# Mutating a nanobody against a bacterial nucleotidyltransferase domain

The target is a bacterial polymerase beta nucleotidyltransferase domain-containing protein, possibly just one domain of it.

Target sequence: MNKIIYLISTHINIFELFTEVYIFGSIVKNSEFPNDIDLLLVYEEYTKEIENEKNIIDEFLATLFKLEIDITLLSEKELMQTNFLEKISFNYQKLK

Starting nanobody, numbered sequentially along the chain: QVQLQESGGGLVQAGGSLRLSCAASGSISSAYRVGWYRQAPGKQRELVAAILSETLIAYANSVKGRFTISRDNAANTVYLQMNSLKPEDTAVYYCNVAESLGPRRLAYYWGQGTQVTVSS

Structure prediction before any mutation:
């Protein structure tokens, strides 16, 4: 298991507000040279707190790994409607 | 409902230190997160420091190594020790507590803020 993915998983409670969490991109495909950490955070109902939590998570993870954090927010409905996971060819690891 | 009151702000010369306190009207021992934010005139509010869990503390890059967040659960108080202050640290500093209301539900509480002014 990639060391970054493991460390994020041990702090899964930082994603309390979200129903599902996925990590994807170069860190899943090629762990030797990740340039950034790509996360998909899925929420049930949009609130102002969703955006605030996304920004806080961004800052926490950037501090922890010194890498660029790229966070995508989708509602559960948008996740289904966009076929996002299929568009990334199922190259992800589900953390939550 | 948690009420928050900041104190400890003021005017200080560059290189100096201040310690901010945030007194909570109720227990913060089970809080999901406690933290400090700041807002300079004409800028958006930004995270300064937060304690998310017993083992996860984050600092904005601009304050890392200079500021230390802590809390005293018995006193229901959150602290921000600010050392080596710079003029760019000038802002209103806000205390924030997030409380879990159940699965995927958070409540946010904010103080009224305390002014920190760092002169050159």
């Amino acid at each position: 298991m990639n060391k970054i993915i493991y460390l994020i998983s041990t702090h899964i409670n930082i994603f309390e507000l979200f129903t599902e969490v996925y990590i994807f991109g170069s860190i899943v495909k090629n762990s030797e040279f990740p340039n950034d950490i790509d996360l998909l955070l899925v929420y049930e109902e949009y609130t102002k707190e969703i955006e605030n939590e996304k920004n806080i998570i961004d800052e926490f993870l950037a501090t922890l790994f010194k890498l660029e954090i790229d966070i995508t927010l989708l509602s559960e409905k948008e996740l289904m409607q966009t076929n996002f996971l299929e568009k990334i060819s199922f190259n992800y690891q589900k953390l939550k | 409902q948690v009420q928050l009151q900041e104190s400890g702000g003021g005017l200080v010369q560059a290189g100096g230190s201040l310690r901010l306190s945030c007194a909570a009207s109720g227990s913060i021992s089970s809080a999901y997160r406690v933290g400090w934010y700041r807002q300079a005139p004409g800028k958006q509010r930004e995270l300064v420091a937060a304690i998310l869990s017993e083992t996860l503390i984050a600092y904005a890059n601009s304050v890392k190594g200079r500021f230390t967040i802590s809390r005293d659960n018995a006193a229901n108080t959150v602290y921000l020790q600010m050392n080596s202050l710079k003029p760019e640290d000038t802002a209103v500093y806000y205390c924030n507590v997030a409380e879990s209301l159940g699965p995927r539900r958070l409540a946010y509480y904010w103080g009224q803020g305390t002014q920190v002014t760092v002169s050159s």

All structures and binding changes described here are computed, and none has been confirmed by measurement.

## S100K

If S100K is made in the starting design, binding will probably improve. The binder's S100, in CDR3, has no steady contact with the target. Lysine is longer and positively charged, and it packs against the target's E16 and forms a salt bridge with it, which likely explains the gain. The mutation is kept.

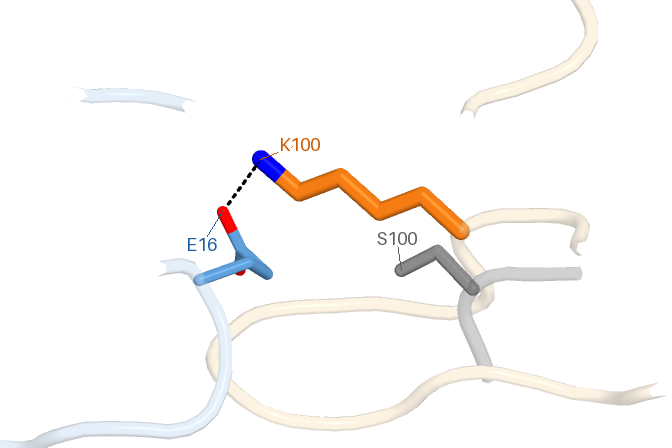
S100K near target E16, with the old side chain in gray, the new one in orange and target residues in blue. Throughout, dashed lines are the polar contacts of just the one model drawn; the description keeps to bonds found in a majority of the models.

## L52I and I57V

The binding outlook for L52I with I57V, both in CDR2, is likely negative. The binder's L52 packs against the target's hydrophobic I14 and F60, whereas isoleucine only grazes them, perhaps because it branches closer to the backbone. Binder position 57 makes only marginal contact with either side chain. Lost packing at 52 is the likelier cause, though the two mutations are not tested apart. Neither is kept.

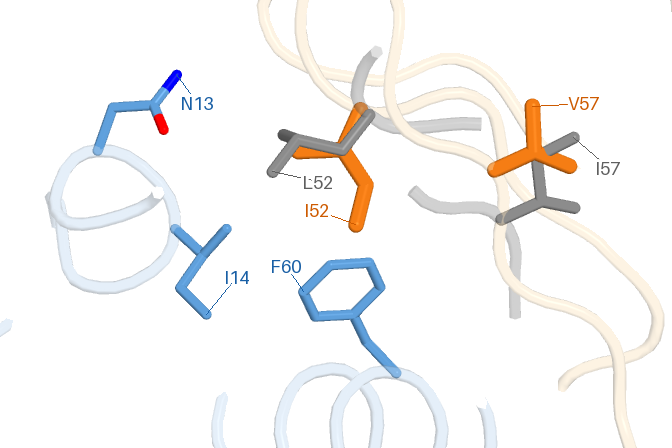
L52I and I57V with target N13, I14 and F60.

## L52M, R104L and R105K

With L52M, R104L and R105K installed, the nanobody is predicted to be a superior binder. Unbranched, flexible M52 preserves the packing on target I14 and F60. In CDR3, L104 retains the arginine's backbone hydrogen bond to target E16 and its packing on L17 and T19, and adds contact with F18. Binder position 105 stays at the fringe. The extra hydrophobic contact may help, but no single mutation can be credited. All three carry forward.

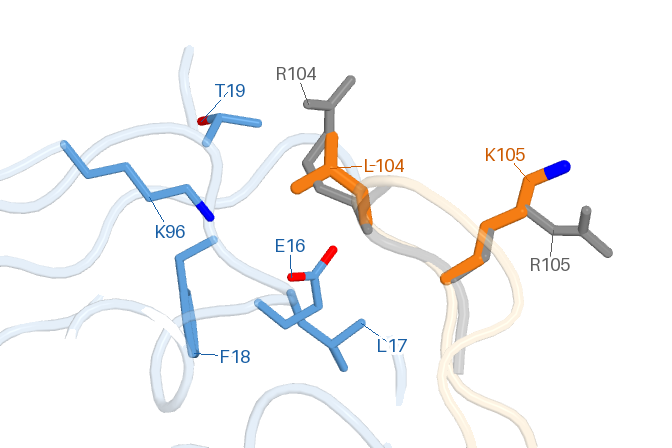
R104L and R105K with target E16, L17, F18, T19 and K96.

## L104Y and Y108K

Modeled next are L104Y and Y108K, which together appear to impair binding. The binder's Y104 still covers target L17, F18 and T19 but loses the backbone hydrogen bond to E16. Also in CDR3, K108 keeps the packing on target E49 but gives up the tyrosine's hydrogen bond to E53, and its charge yields no salt bridge with either glutamate. Either loss could contribute, and the mutant is dropped.

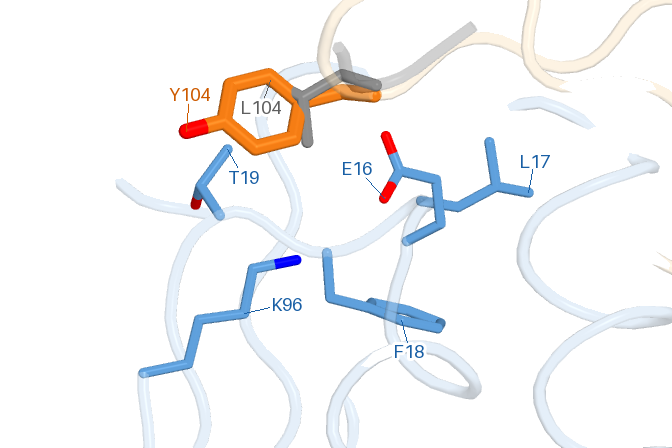
L104Y with target E16, L17, F18, T19 and K96.

## T55G and A98V

The combination of T55G and A98V is predicted to strengthen binding. The binder's T55, in CDR2, just brushes target H11, and glycine has no steady contact. Position 98, in CDR3, has none before or after. The contacts do not explain the gain, although an effect on loop shape is possible. This mutant becomes the best design so far.

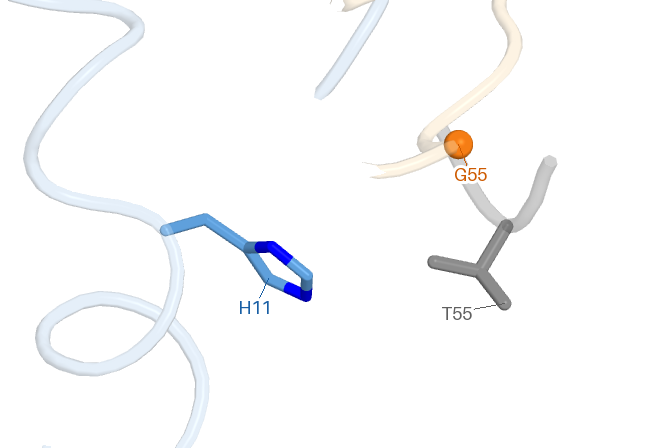
T55G near target H11.

## R33S and A50P

If R33S and A50P are introduced, binding will probably be severely compromised. The binder's R33, in CDR1, does two jobs: its charged tip forms a salt bridge with target E53, and its long side chain packs on target I56 and F60. Serine does neither. In CDR2, P50 packs more closely on target F60 than alanine does, but the binder shifts and its E54 loses a hydrogen bond to target H11. Losing the arginine is a plausible cause, though proline may also strain the backbone. Both mutations are rejected.

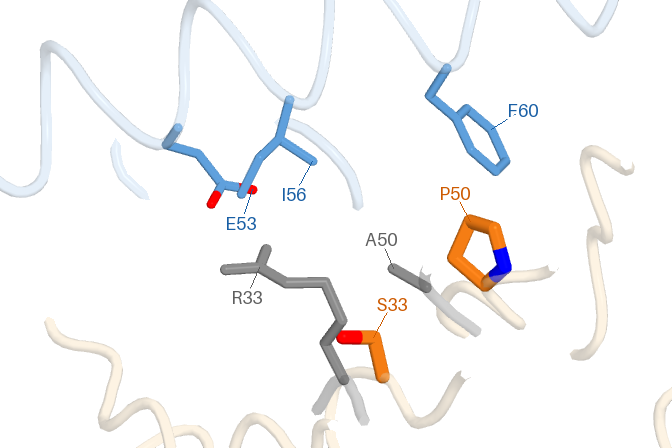
R33S and A50P with target E53, I56 and F60.

## R33F

For R33F alone, the binding outlook is likely negative. Phenylalanine packs on target I56 but loses both the E53 salt bridge and the F60 contact. The neighboring binder residue Y32 also leaves target N13 and E16 and hydrogen bonds to E53 instead. Hydrophobic bulk seems a poor substitute for arginine's reach and charge, so R33 stays.

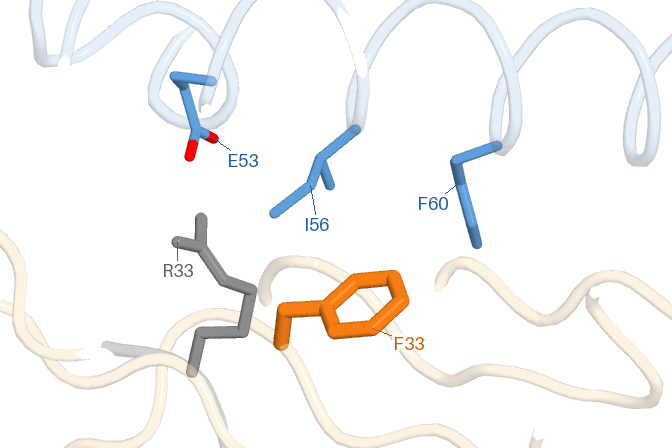
R33F with target E53, I56 and F60.

## L106S

With L106S installed, the nanobody is expected to be a far inferior binder. Its L106, in CDR3, packs against target E16, L17 and E53, bridging a loop and a helix. With small, polar serine there, the binder cannot be placed reliably on the target, so its contacts are unknown. The leucine probably fills a space on which the interface depends, and it is retained.

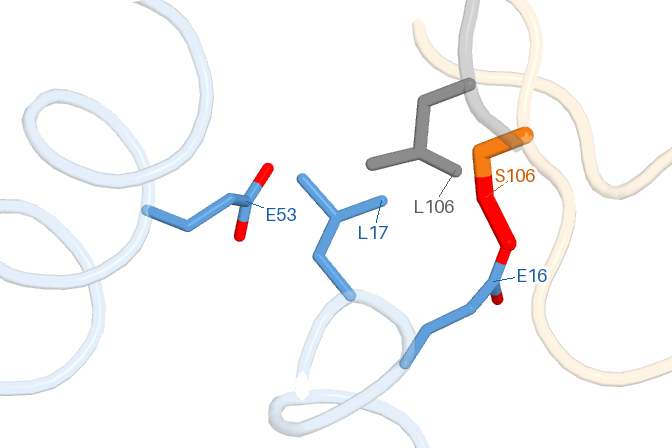
L106S with target E16, L17 and E53.

## R33M and P103K

Here the modeled pair is R33M and P103K, and it appears to impair binding. Methionine is long but uncharged, and like phenylalanine it keeps only the contact with target I56. The binder shifts, and its Y32 again leaves target N13 and E16. CDR3 position 103 is peripheral as either proline or lysine. The resemblance to R33F points to the missing arginine, although P103K may contribute. The pair is discarded.

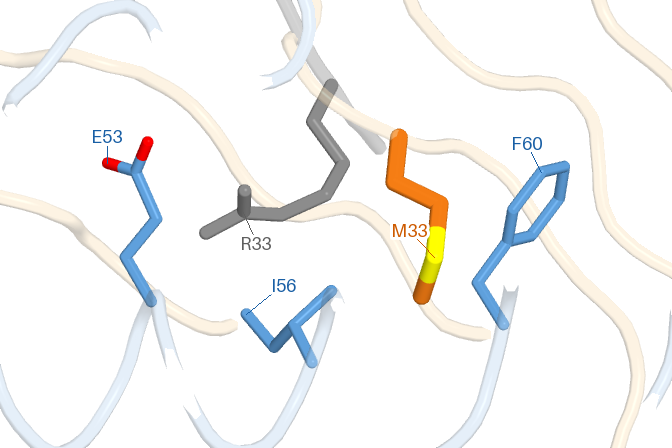
R33M with target E53, I56 and F60.

## Y32H and Y108S

Together, Y32H and Y108S are predicted to weaken binding greatly. The binder's Y32, in CDR1, hydrogen bonds to the backbone of target N13 and I14 and packs on N13 and E16. The shorter histidine trades all of this for a hydrogen bond to target E53. Binder S108 loses the tyrosine's contacts with target E49 and E53. The damage cannot be divided between the two sites, and both tyrosines stay.

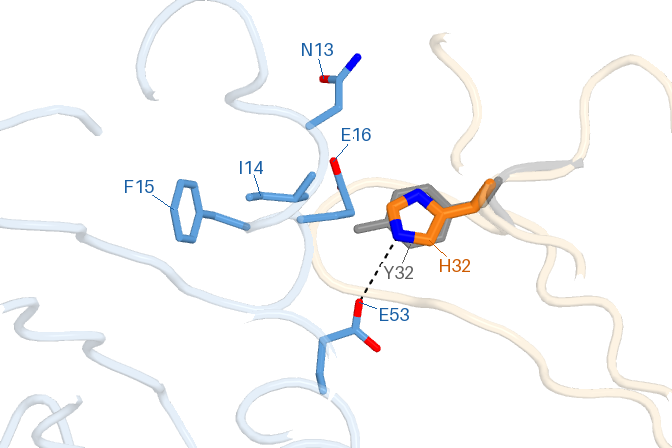
Y32H with target N13, I14, F15, E16 and E53.

## G102R and Y108F

If G102R and Y108F are made, binding will probably be about the same. In CDR3, R102 only skims target E16, as glycine does, and forms no salt bridge. Binder F108 keeps the packing on target E49 but lacks the hydroxyl that bonds to E53. That bond therefore looks dispensable when the ring remains, unless G102R or the closer packing of binder A50 on target F60 masks its loss. The best design so far is unchanged.

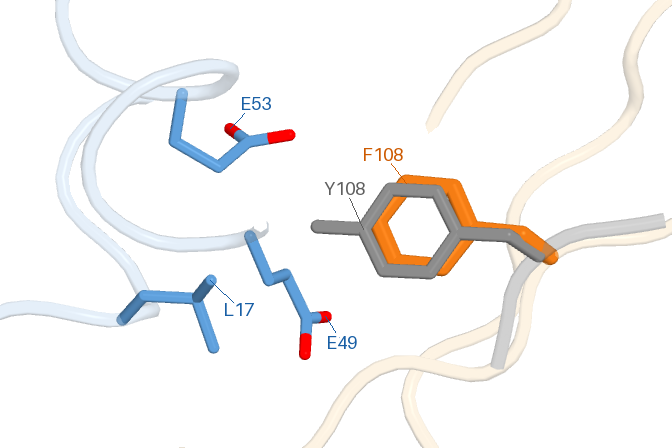
Y108F with target L17, E49 and E53.

## V34M and K100R

The binding outlook for V34M with K100R is likely positive. Binder position 34, in CDR1, has no steady target contact in either form. Like the lysine, R100 packs on target E16 and forms a salt bridge with it. Elsewhere, binder A50 and Y108 gain packing on target F60 and E53 respectively, while hydrogen bonds to target I14 and H11 are lost. Arginine's broader charged group may suit E16, or methionine may adjust the loops from within, but the contacts do not settle it. Both mutations carry forward.

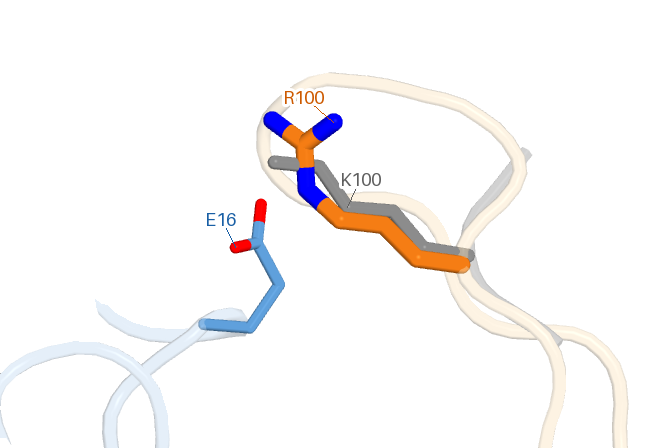
K100R near target E16.

## L56V and L106I

With L56V and L106I installed, the nanobody is predicted to be a much poorer binder. Its L56, in CDR2, packs against target H11, I14, F60 and L64, while its L106 rests on E16, L17 and E53. No reliable binding arrangement emerges for the mutant. Both replacements are hydrophobic but branch near the backbone, suggesting that reach or shape matters at one site or both. The leucines stay.

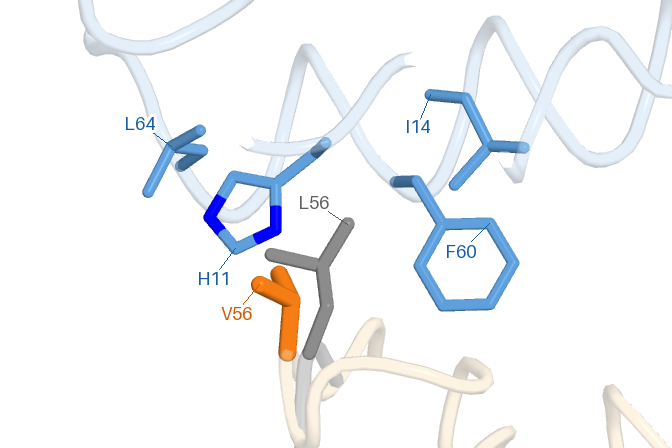
L56V overlaid on the earlier design's pose, with target H11, I14, F60 and L64.

## L56F

Modeled on its own, L56F appears to leave binding essentially unaffected. The binder's phenylalanine packs on the same target residues as leucine: H11, I14, F60 and L64. This largely hydrophobic patch seems to accept a bigger side chain without rewarding it, and L56 is retained.

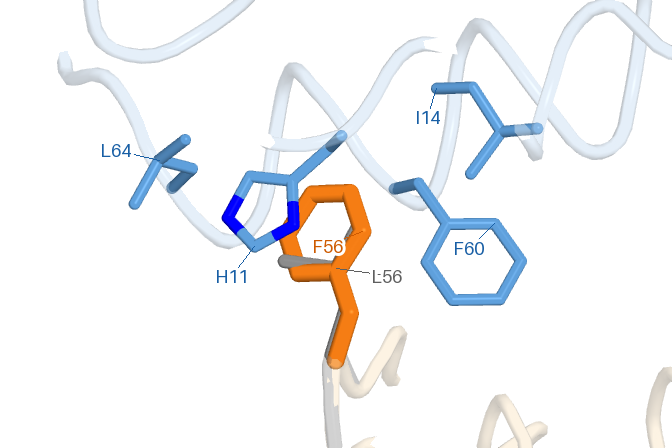
L56F with target H11, I14, F60 and L64.

## R100L and L106F

The mutant carrying R100L and L106F is predicted to bind more weakly. Binder L100 still packs on target E16 but cannot form a salt bridge. F106 keeps the leucine's partners on the target, yet binder L104 loses its backbone hydrogen bond to E16, and binder Y108 its packing on E53. The lost charge fits the earlier gain from S100K, though the larger ring may also disturb CDR3. Neither mutation is kept.

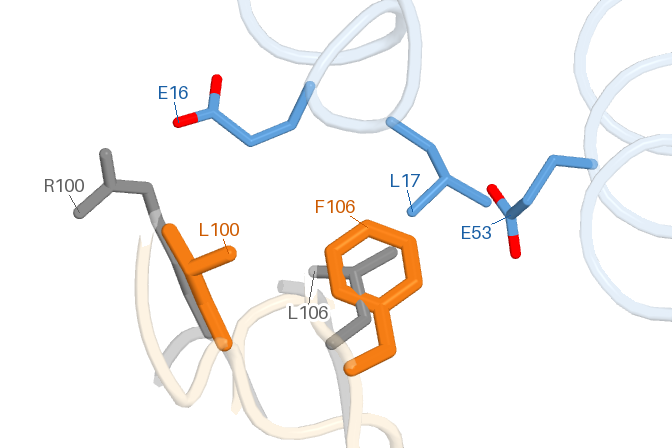
R100L and L106F with target E16, L17 and E53.

## L104K

If L104K is made, binding will probably change little. The binder's lysine keeps the backbone hydrogen bond to target E16 and the contact with T19, but no longer packs on L17 or F18. That packing thus seems less important than the earlier mutant with R104L might suggest. L104 stays.

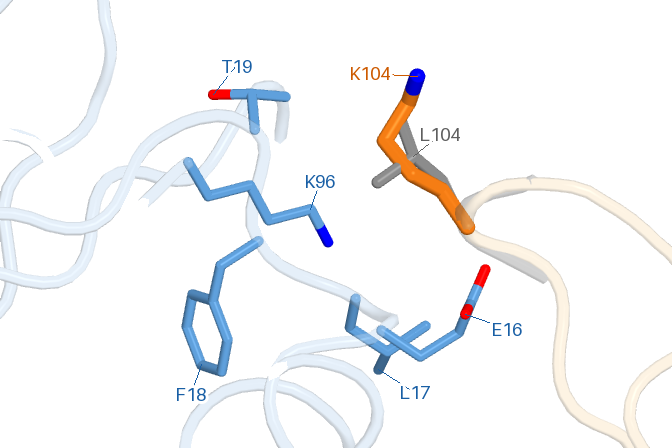
L104K with target E16, L17, F18, T19 and K96.

## The final design

The best design overall is the one obtained with V34M and K100R. Relative to the start it carries V34M, L52M, T55G, A98V, S100R, R104L and R105K. It is predicted to bind far better, and its interface is modeled with confidence.

Final sequence: QVQLQESGGGLVQAGGSLRLSCAASGSISSAYRMGWYRQAPGKQRELVAAIMSEGLIAYANSVKGRFTISRDNAANTVYLQMNSLKPEDTAVYYCNVVERLGPLKLAYYWGQGTQVTVSS

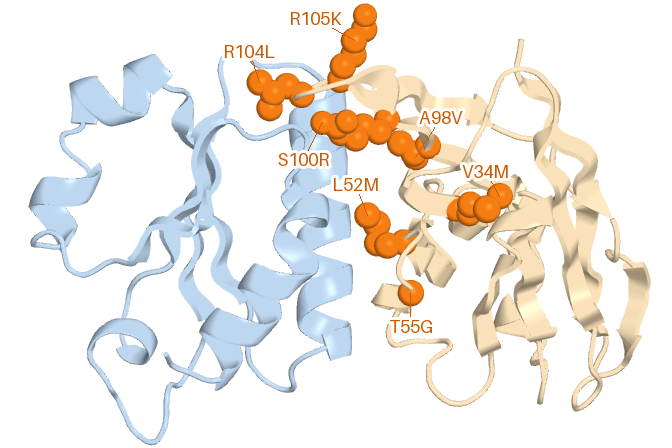
The final complex, with the target in pale blue, the binder in pale orange and side chains that differ from the start as orange spheres.

## What this target wants from a binder

The predictions favor long, positively charged side chains facing two of the target's glutamates: arginine at binder position 33 for E53, and arginine or lysine at 100 for E16. They also favor leucine at binder position 106, between the target's L17 and E53.

On the hydrophobic patch around target I14 and F60, the favored binder residues are methionine or leucine at 52 and leucine or phenylalanine at 56. The better mutants keep the binder's Y32 against target N13 and E16, and an aromatic ring at 108 against target E49. Binder position 104 accepts leucine or lysine, both of which preserve its backbone hydrogen bond to target E16.

The predictions argue against uncharged residues at binder positions 33 and 100, and against serine at 106. They also caution against side chains that branch near the backbone at 52, 56 and 106, and against giving up the aromatic rings of Y32 and Y108, although these warnings rest on combined mutations.